A helical tryptophan, close to a loop with two consecutive glycines, marked the site on a Rhodobacterales transglycosylase against which a nanobody was modelled. All structures and effects on binding described here were computed, not measured at the bench.

Target: MTRQTQAIRRRTVLGALPLLALAACGDRGGFAFAARPTESPAENLATRTAGSPAPGRRPARRPSSRPSSRTASSATASDPPLYPNETPELRVLINRWADHYRVPRDLVHAQVKRESRHQPHVRAGPYWGLMQLLPQTARTMGFSGPNERLLDPDVNLQYGVKYLAGAWLVSGGDKTQAMKWYARGYYYEAKRLGLLKETGLI

Starting nanobody: QVQLQESGGGLVQPGGSLRLSCAASGSISSILWMGWYRQVPGKERELVATISDGGYTRFADSARGRFTISRGNAKNTVYLQMNNLKPEDTAVYYCWSLTLGPRGGDTWGQGTQVTVSS

Predicted starting complex, target first:
Amino acid sequence: MTRQTQAIRRRTVLGALPLLALAACGDRGGFAFAARPTESPAENLATRTAGSPAPGRRPARRPSSRPSSRTASSATASDPPLYPNETPELRVLINRWADHYRVPRDLVHAQVKRESRHQPHVRAGPYWGLMQLLPQTARTMGFSGPNERLLDPDVNLQYGVKYLAGAWLVSGGDKTQAMKWYARGYYYEAKRLGLLKETGLI
Amino acid sequence: QVQLQESGGGLVQPGGSLRLSCAASGSISSILWMGWYRQVPGKERELVATISDGGYTRFADSARGRFTISRGNAKNTVYLQMNNLKPEDTAVYYCWSLTLGPRGGDTWGQGTQVTVSS
């Protein structure tokens, strides 16, 4: 087990080749998860605001929300209004993964808004889906399978929020810095803080 | 299962100083960051200063140079020394911690009022 993991790590370093910005990182081990190109995807995000598809809506049986014994179920709506492209089902997924990884919900929502404006099928250059993951980043977080699975919002959030959780840990509680670490990579900061294992980077 | 208790808030004149303390109890062995946020009514909580278990610090720009943060020897207490206080520093100050592990995450104290009257 460990030997294959080590061999995979070496191939992963070599295989992380679409790497114009990585050249700036030098010999840092090839864990530099590439920073997004500056704002060029904004047009793609705007074009994609036209719509989350609504196909595959078989869940007609969704309980209309839980009728609470307190009858205050309708009065518990302290959640913010849905974002323009956010469906109720997507809200549930985002909050579930945020809670699973213990990342503040508003931080996850801010990152999703920045990356795709809540549109699960966005592709922008080498970046995939709701949280605009590089496939190499997703694989480092434990993803396996074809890259197209990263357009499934549940899969994308599973690995994207895990990656954001590491950025949150190295940020020291600064949500703005966490978002910057997400975008540019945080391998060396995690190493400096002694957090490589805890962030899943090793 | 971390509990945080703040102390040291109060009323002070502009230019004055206060020292806030926060004691953590409960399951404290995995605390990675401790520190302080503040909240002015009607605004979101904002980070003031945090310190890691290894001594690394983070500061908001508004606090840099006027405030210092330190951790006690037992690593379960943090202090915020606030100097040259200004009316804009008036807020409720919350102790905050971030804990590693499968049940980790952030925890908040109940808050202590700091008032800088002009």

Numbering runs sequentially along each chain rather than by an antibody scheme, and every substitution was in the nanobody. At the start, its W33, Y37, T50 and R58 hydrogen-bonded to the target backbone at L169, G173, G172 and V170, respectively, while its W96 and L98 lay against the target's W168.

The first design was R58L/D106Y. Besides its hydrogen bond, R58 in CDR2 formed a salt bridge with the target's E189, near the like-charged R192; D106 in CDR3 had no steady partner. Predicted binding was far weaker, with no reliable pose. Leucine can make neither of arginine's polar interactions, although the tyrosine may also have contributed.

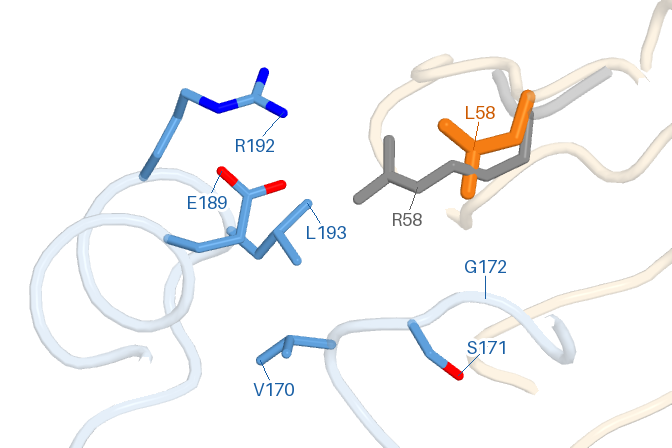
R58L overlaid on the earlier pose near target V170, E189 and R192, with the old side chain gray, the new one orange and target residues blue. Here and below, any dashes link polar atoms that lie close in one sampled model; a bond that most other predictions lack is treated as absent in the text.

In Y56E/L98Y, the CDR2 tyrosine had rested on the target's R192 and L193, and the CDR3 leucine on W168 and L169. The modelled interface deteriorated severely, and the nanobody could not be placed with confidence. Tyrosine may have been too bulky for the leucine's hydrophobic niche, but the two effects were not separated.

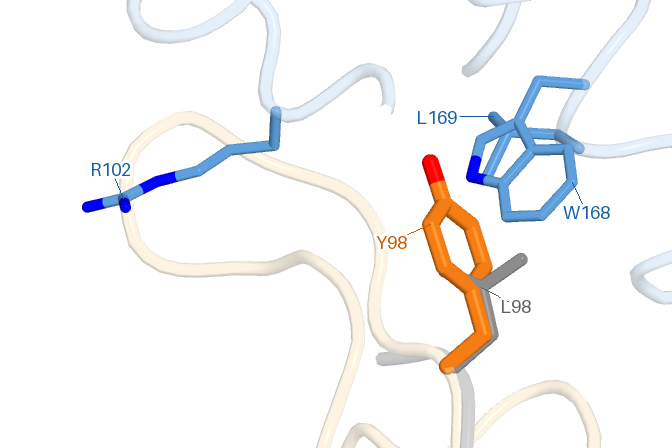
L98Y overlaid on the earlier pose beside target W168 and L169.

G105A added a methyl group to a CDR3 glycine that only grazed the target's R102. Predicted affinity decreased, and the pose became uncertain. So slight a contact explains little; the loop perhaps needed glycine's backbone freedom.

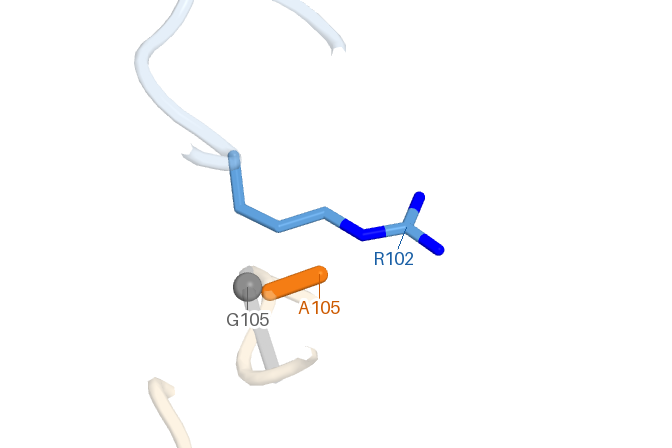
G105A overlaid on the earlier pose near target R102.

G54I/Y56T replaced a CDR2 glycine with no lasting contact and the tyrosine on the target's R192 and L193. By the model, this design was much less likely to bind. No dependable pose emerged, possibly because two β-branched residues strained the loop or threonine reached less far.

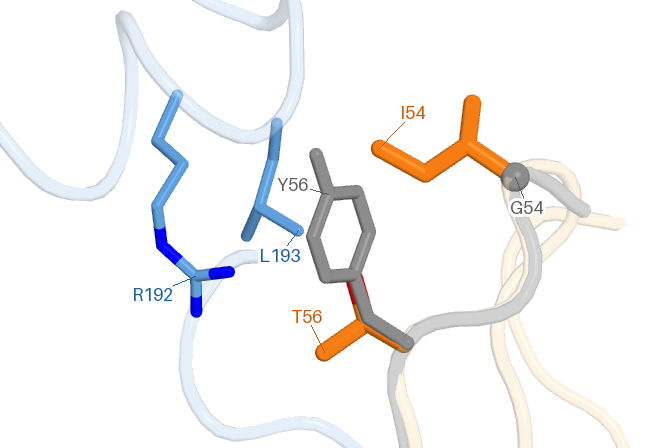
G54I/Y56T overlaid on the earlier pose near target R192 and L193.

Y56W/D106M enlarged that same ring and removed the charge of the unpartnered CDR3 aspartate. The pair was predicted to be strongly deleterious. With the binding mode unresolved, crowding by tryptophan could not be distinguished from a disturbance of CDR3.

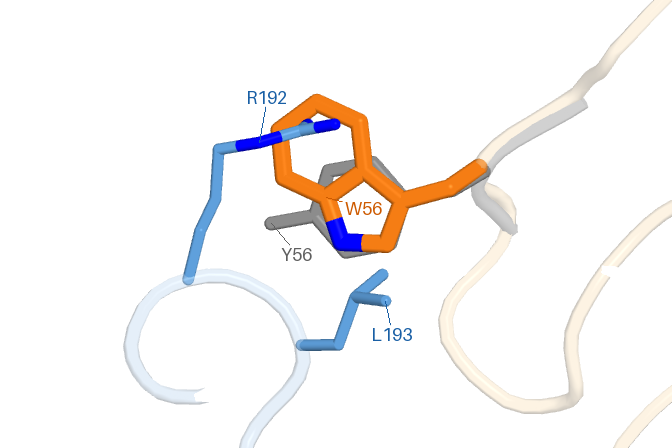
Y56W beside target R192 and L193.

L98Y/D106F put aromatic rings in place of the leucine on the target's W168 and L169 and of the free aspartate. Predicted affinity fell steeply, again without a credible pose. Both designs containing Y98 had fared badly, consistent with limited room there, though neither tested it alone.

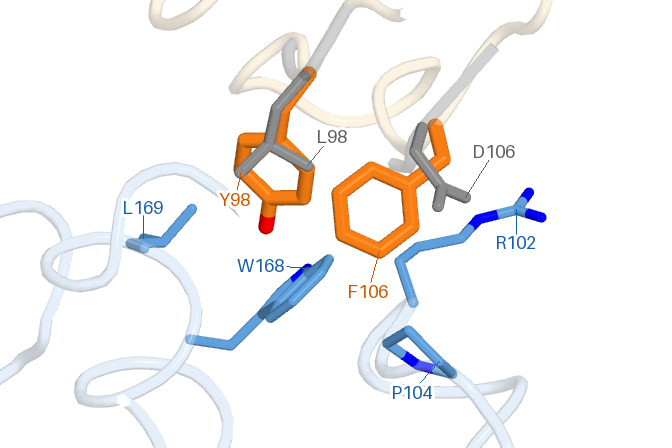
L98Y/D106F overlaid on the earlier pose near target P104, W168 and L169.

R58S/W96P changed the arginine that bonded to the target's V170 and E189, and the CDR3 tryptophan covering W168, G172 and G173. The model made binding far less likely and settled on no pose. Serine was probably too short to reach E189, while proline gave up a broad ring and could distort the strand.

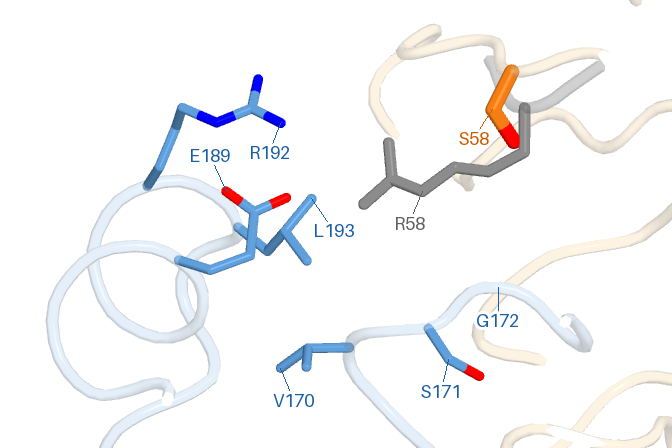
R58S overlaid on the earlier pose near target V170, E189 and R192.

W96H altered only that tryptophan over the target's W168 and glycines. Predicted binding was much weaker, with no trustworthy placement. Glycines leave the backbone open to a flat ring, and the smaller, more polar histidine presumably covered it poorly.

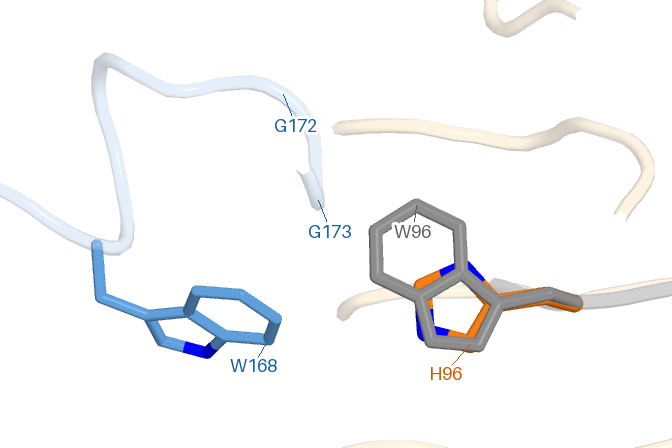
W96H overlaid on the earlier pose against target W168, G172 and G173.

L100F/G104S involved two CDR3 residues: the leucine touched the target's L169 and E198, and the glycine's backbone hydrogen-bonded to R102. The modelled interface deteriorated. In a shifted pose, S104 retained the bond, while F100 touched E198 but not L169. The lost hydrophobic contact or a stiffer loop could have been responsible.

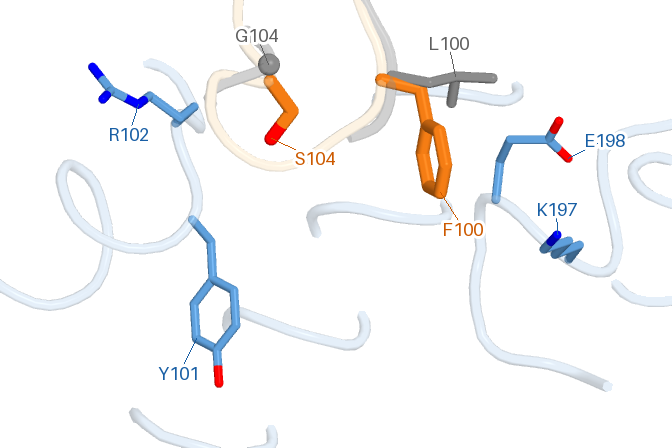
L100F/G104S near target R102 and E198, with the old binder overlaid on the new pose.

L100K placed a positive charge where leucine had met the target's L169 and E198. Predicted affinity increased greatly, making this the best design so far. The nanobody shifted, and K100 lay along E198 and formed a salt bridge with it. Lysine probably suited this spot because it offers both a hydrocarbon stem and a complementary charge.

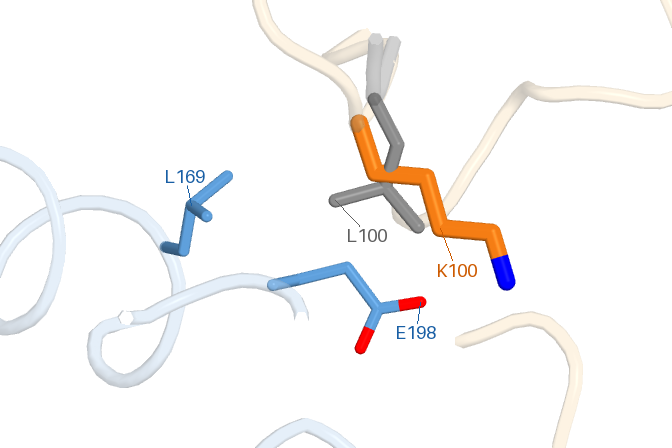
L100K near target L169 and E198, with the old binder overlaid on the new pose.

On that background, R103P replaced a CDR3 arginine that brushed the target's R102. It was predicted to be neutral and was not kept. P103 packed against R102, but as the pose moved, the nanobody's L32 lost the target's L169, perhaps cancelling any gain.

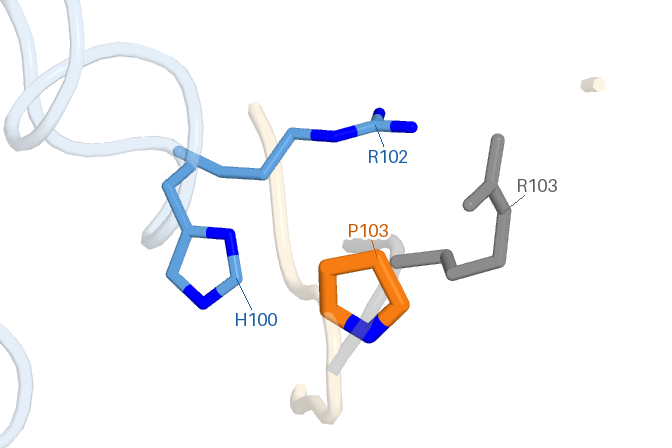
R103P near target H100 and R102.

Y56E was next tested alone, exchanging the ring on the target's R192 and L193 for an acid. Predicted binding was essentially unchanged, and tyrosine stayed. In an adjusted pose, E56 formed a salt bridge with R192 and still touched L193, so charge pairing apparently compensated for the ring.

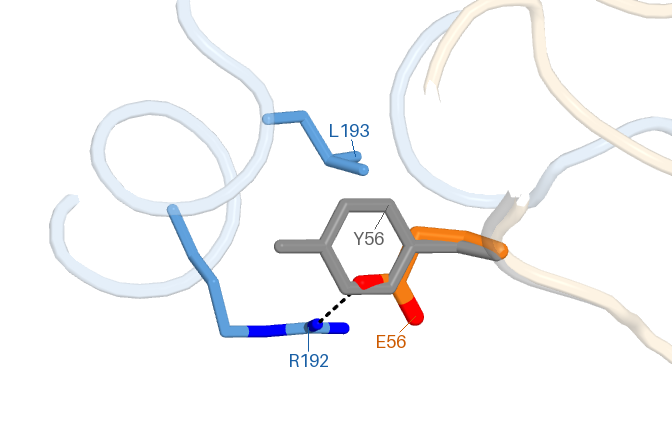
Y56E beside target R192 and L193, with the old binder overlaid on the new pose.

D106Y, also alone, replaced an aspartate that now lightly touched the target's W168. The modelled interface deteriorated sharply. Y106 met the target's P104 instead, and the pose moved, suggesting that the ring displaced the nanobody. Bulk here might also have hurt the earlier designs carrying Y106, M106 or F106.

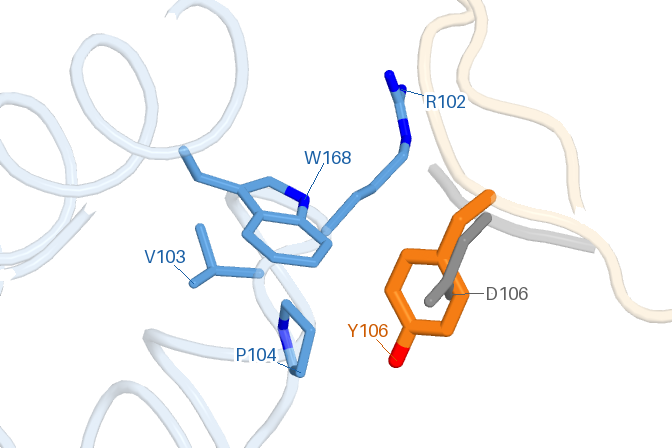
D106Y near target R102, P104 and W168.

R103P/D106Q changed both residues that skimmed the target's R102 and W168. Predicted binding was stronger, and the pair joined K100 in the best design so far. With some repositioning, P103 packed on R102 and Q106 on W168. Since proline alone had been neutral, the flexible, uncharged glutamine probably mattered, by itself or together with proline.

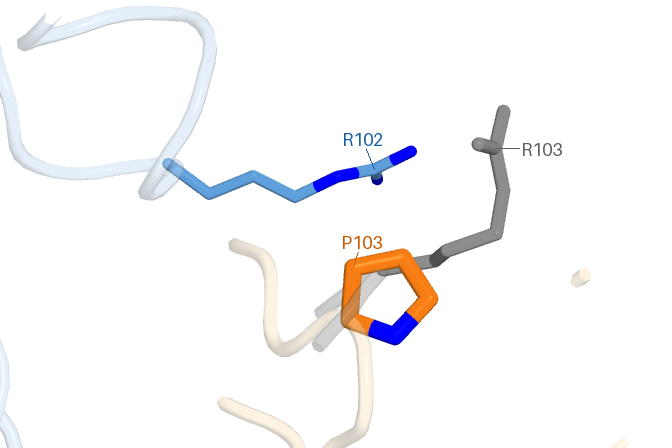
R103P beside target R102.

Y56E/G101T revisited the tyrosine on the target's R192 and L193 and replaced a CDR3 glycine with no stable contact. The combination was predicted to be beneficial and was carried forward. E56 again paired with R192, while T101 found no steady partner. The pose shifted: the nanobody's P102 took over packing on the target's R102, while P103 hydrogen-bonded to that arginine through its backbone and reached L169. Meanwhile, W33 lost the target's L193 and Q106 lost its packing on W168. Y56E had been neutral on an earlier background, so threonine may have helped by reshaping CDR3, though this was not isolated.

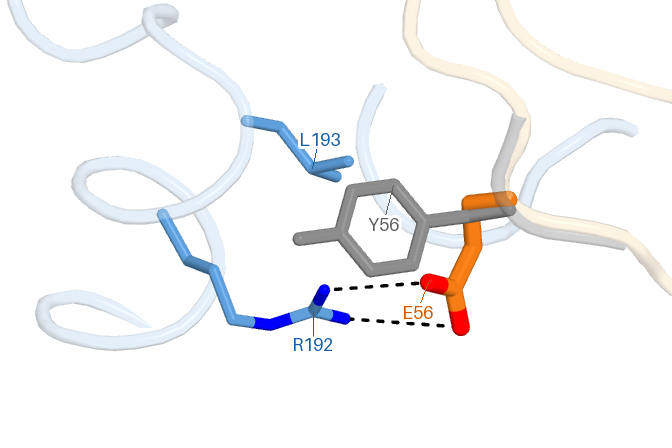
Y56E near target R192 and L193, with the old binder overlaid on the new pose.

T50Y/P102A removed the CDR2 threonine bonded to the target's G172 backbone and the proline resting on R102. Binding became far less likely, by the model, and no pose was convincing. Tyrosine could hardly put its hydroxyl where threonine's had been, and alanine may have loosened CDR3.

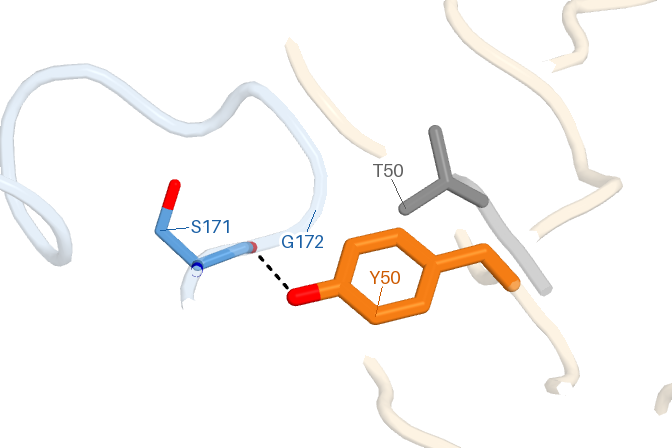
T50Y near target S171 and G172.

L32I/K100N changed a CDR1 leucine on the target's L195 and the lysine, which by now packed on L195 and E198 without its salt bridge. Predicted affinity decreased. In the altered pose, I32 kept L195, but N100 touched only E198, and P103 lost the target's L169. Asparagine's shorter reach and lack of charge were plausible causes, although isoleucine could have contributed.

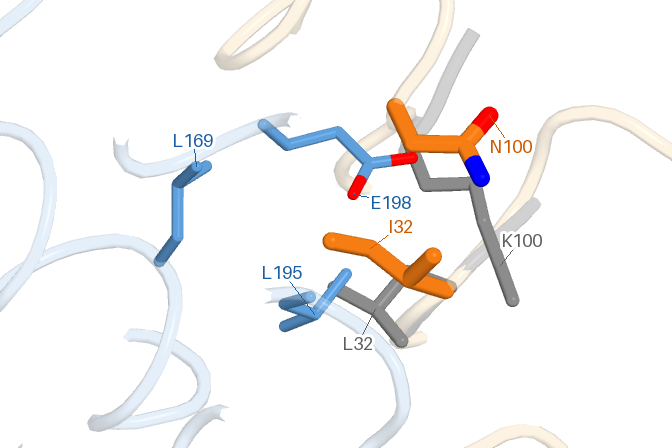
L32I/K100N near target L169, L195 and E198, with the old binder overlaid on the new pose.

P103N/G104I replaced the proline engaging the target's R102, L169 and E198 and a glycine at the fringe of R102 and L169. The pair was predicted to be highly deleterious. The pose moved, and I104 took over the backbone bond to R102 while packing on R102, A165 and L169. Q106 regained the target's W168, but N103 touched only R102, and the nanobody's P102 lost that arginine. The new contacts seemingly could not offset a disrupted proline-glycine turn.

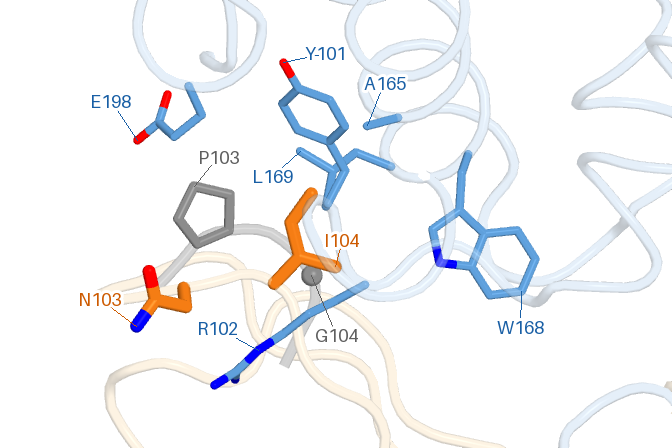
P103N/G104I near target R102, A165, L169 and E198.

The best design overall was therefore Y56E/L100K/G101T/R103P/D106Q, with a confidently modelled interface and much stronger predicted binding than the start.

Final nanobody: QVQLQESGGGLVQPGGSLRLSCAASGSISSILWMGWYRQVPGKERELVATISDGGETRFADSARGRFTISRGNAKNTVYLQMNNLKPEDTAVYYCWSLTKTPPGGQTWGQGTQVTVSS

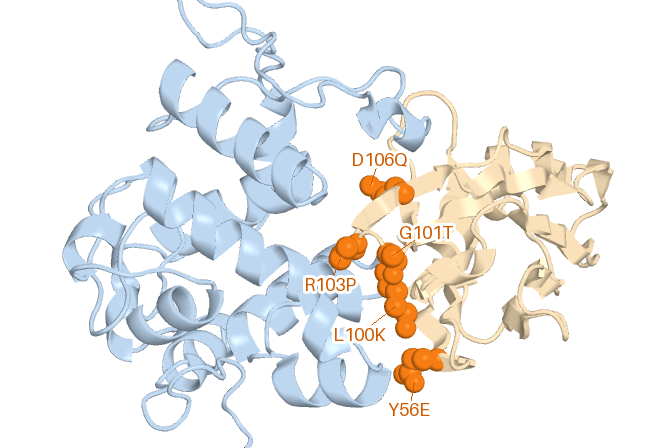
The final complex, with the target pale blue, the nanobody pale orange and the substituted side chains as orange spheres.

For this target, the predictions favored hydrogen bonds from the nanobody's W33, Y37, T50 and R58 to the backbone between L169 and G173, with R58 also pairing with E189. They favored a broad ring at nanobody position 96 over the target's W168 and glycines, and a leucine at 98 against W168 and L169. Around this core, the preferred residues were a long, positive side chain at 100 near the target's E198, either glutamate or tyrosine at 56 against R192 and L193, and prolines at 102 and 103 beside R102. The clearest things to avoid were a smaller ring at nanobody position 96, tyrosine at 106 and even a methyl group at 105. Replacing R58, T50 or G104, or enlarging L98, also looked unfavorable in the model, although those substitutions were only tested in pairs.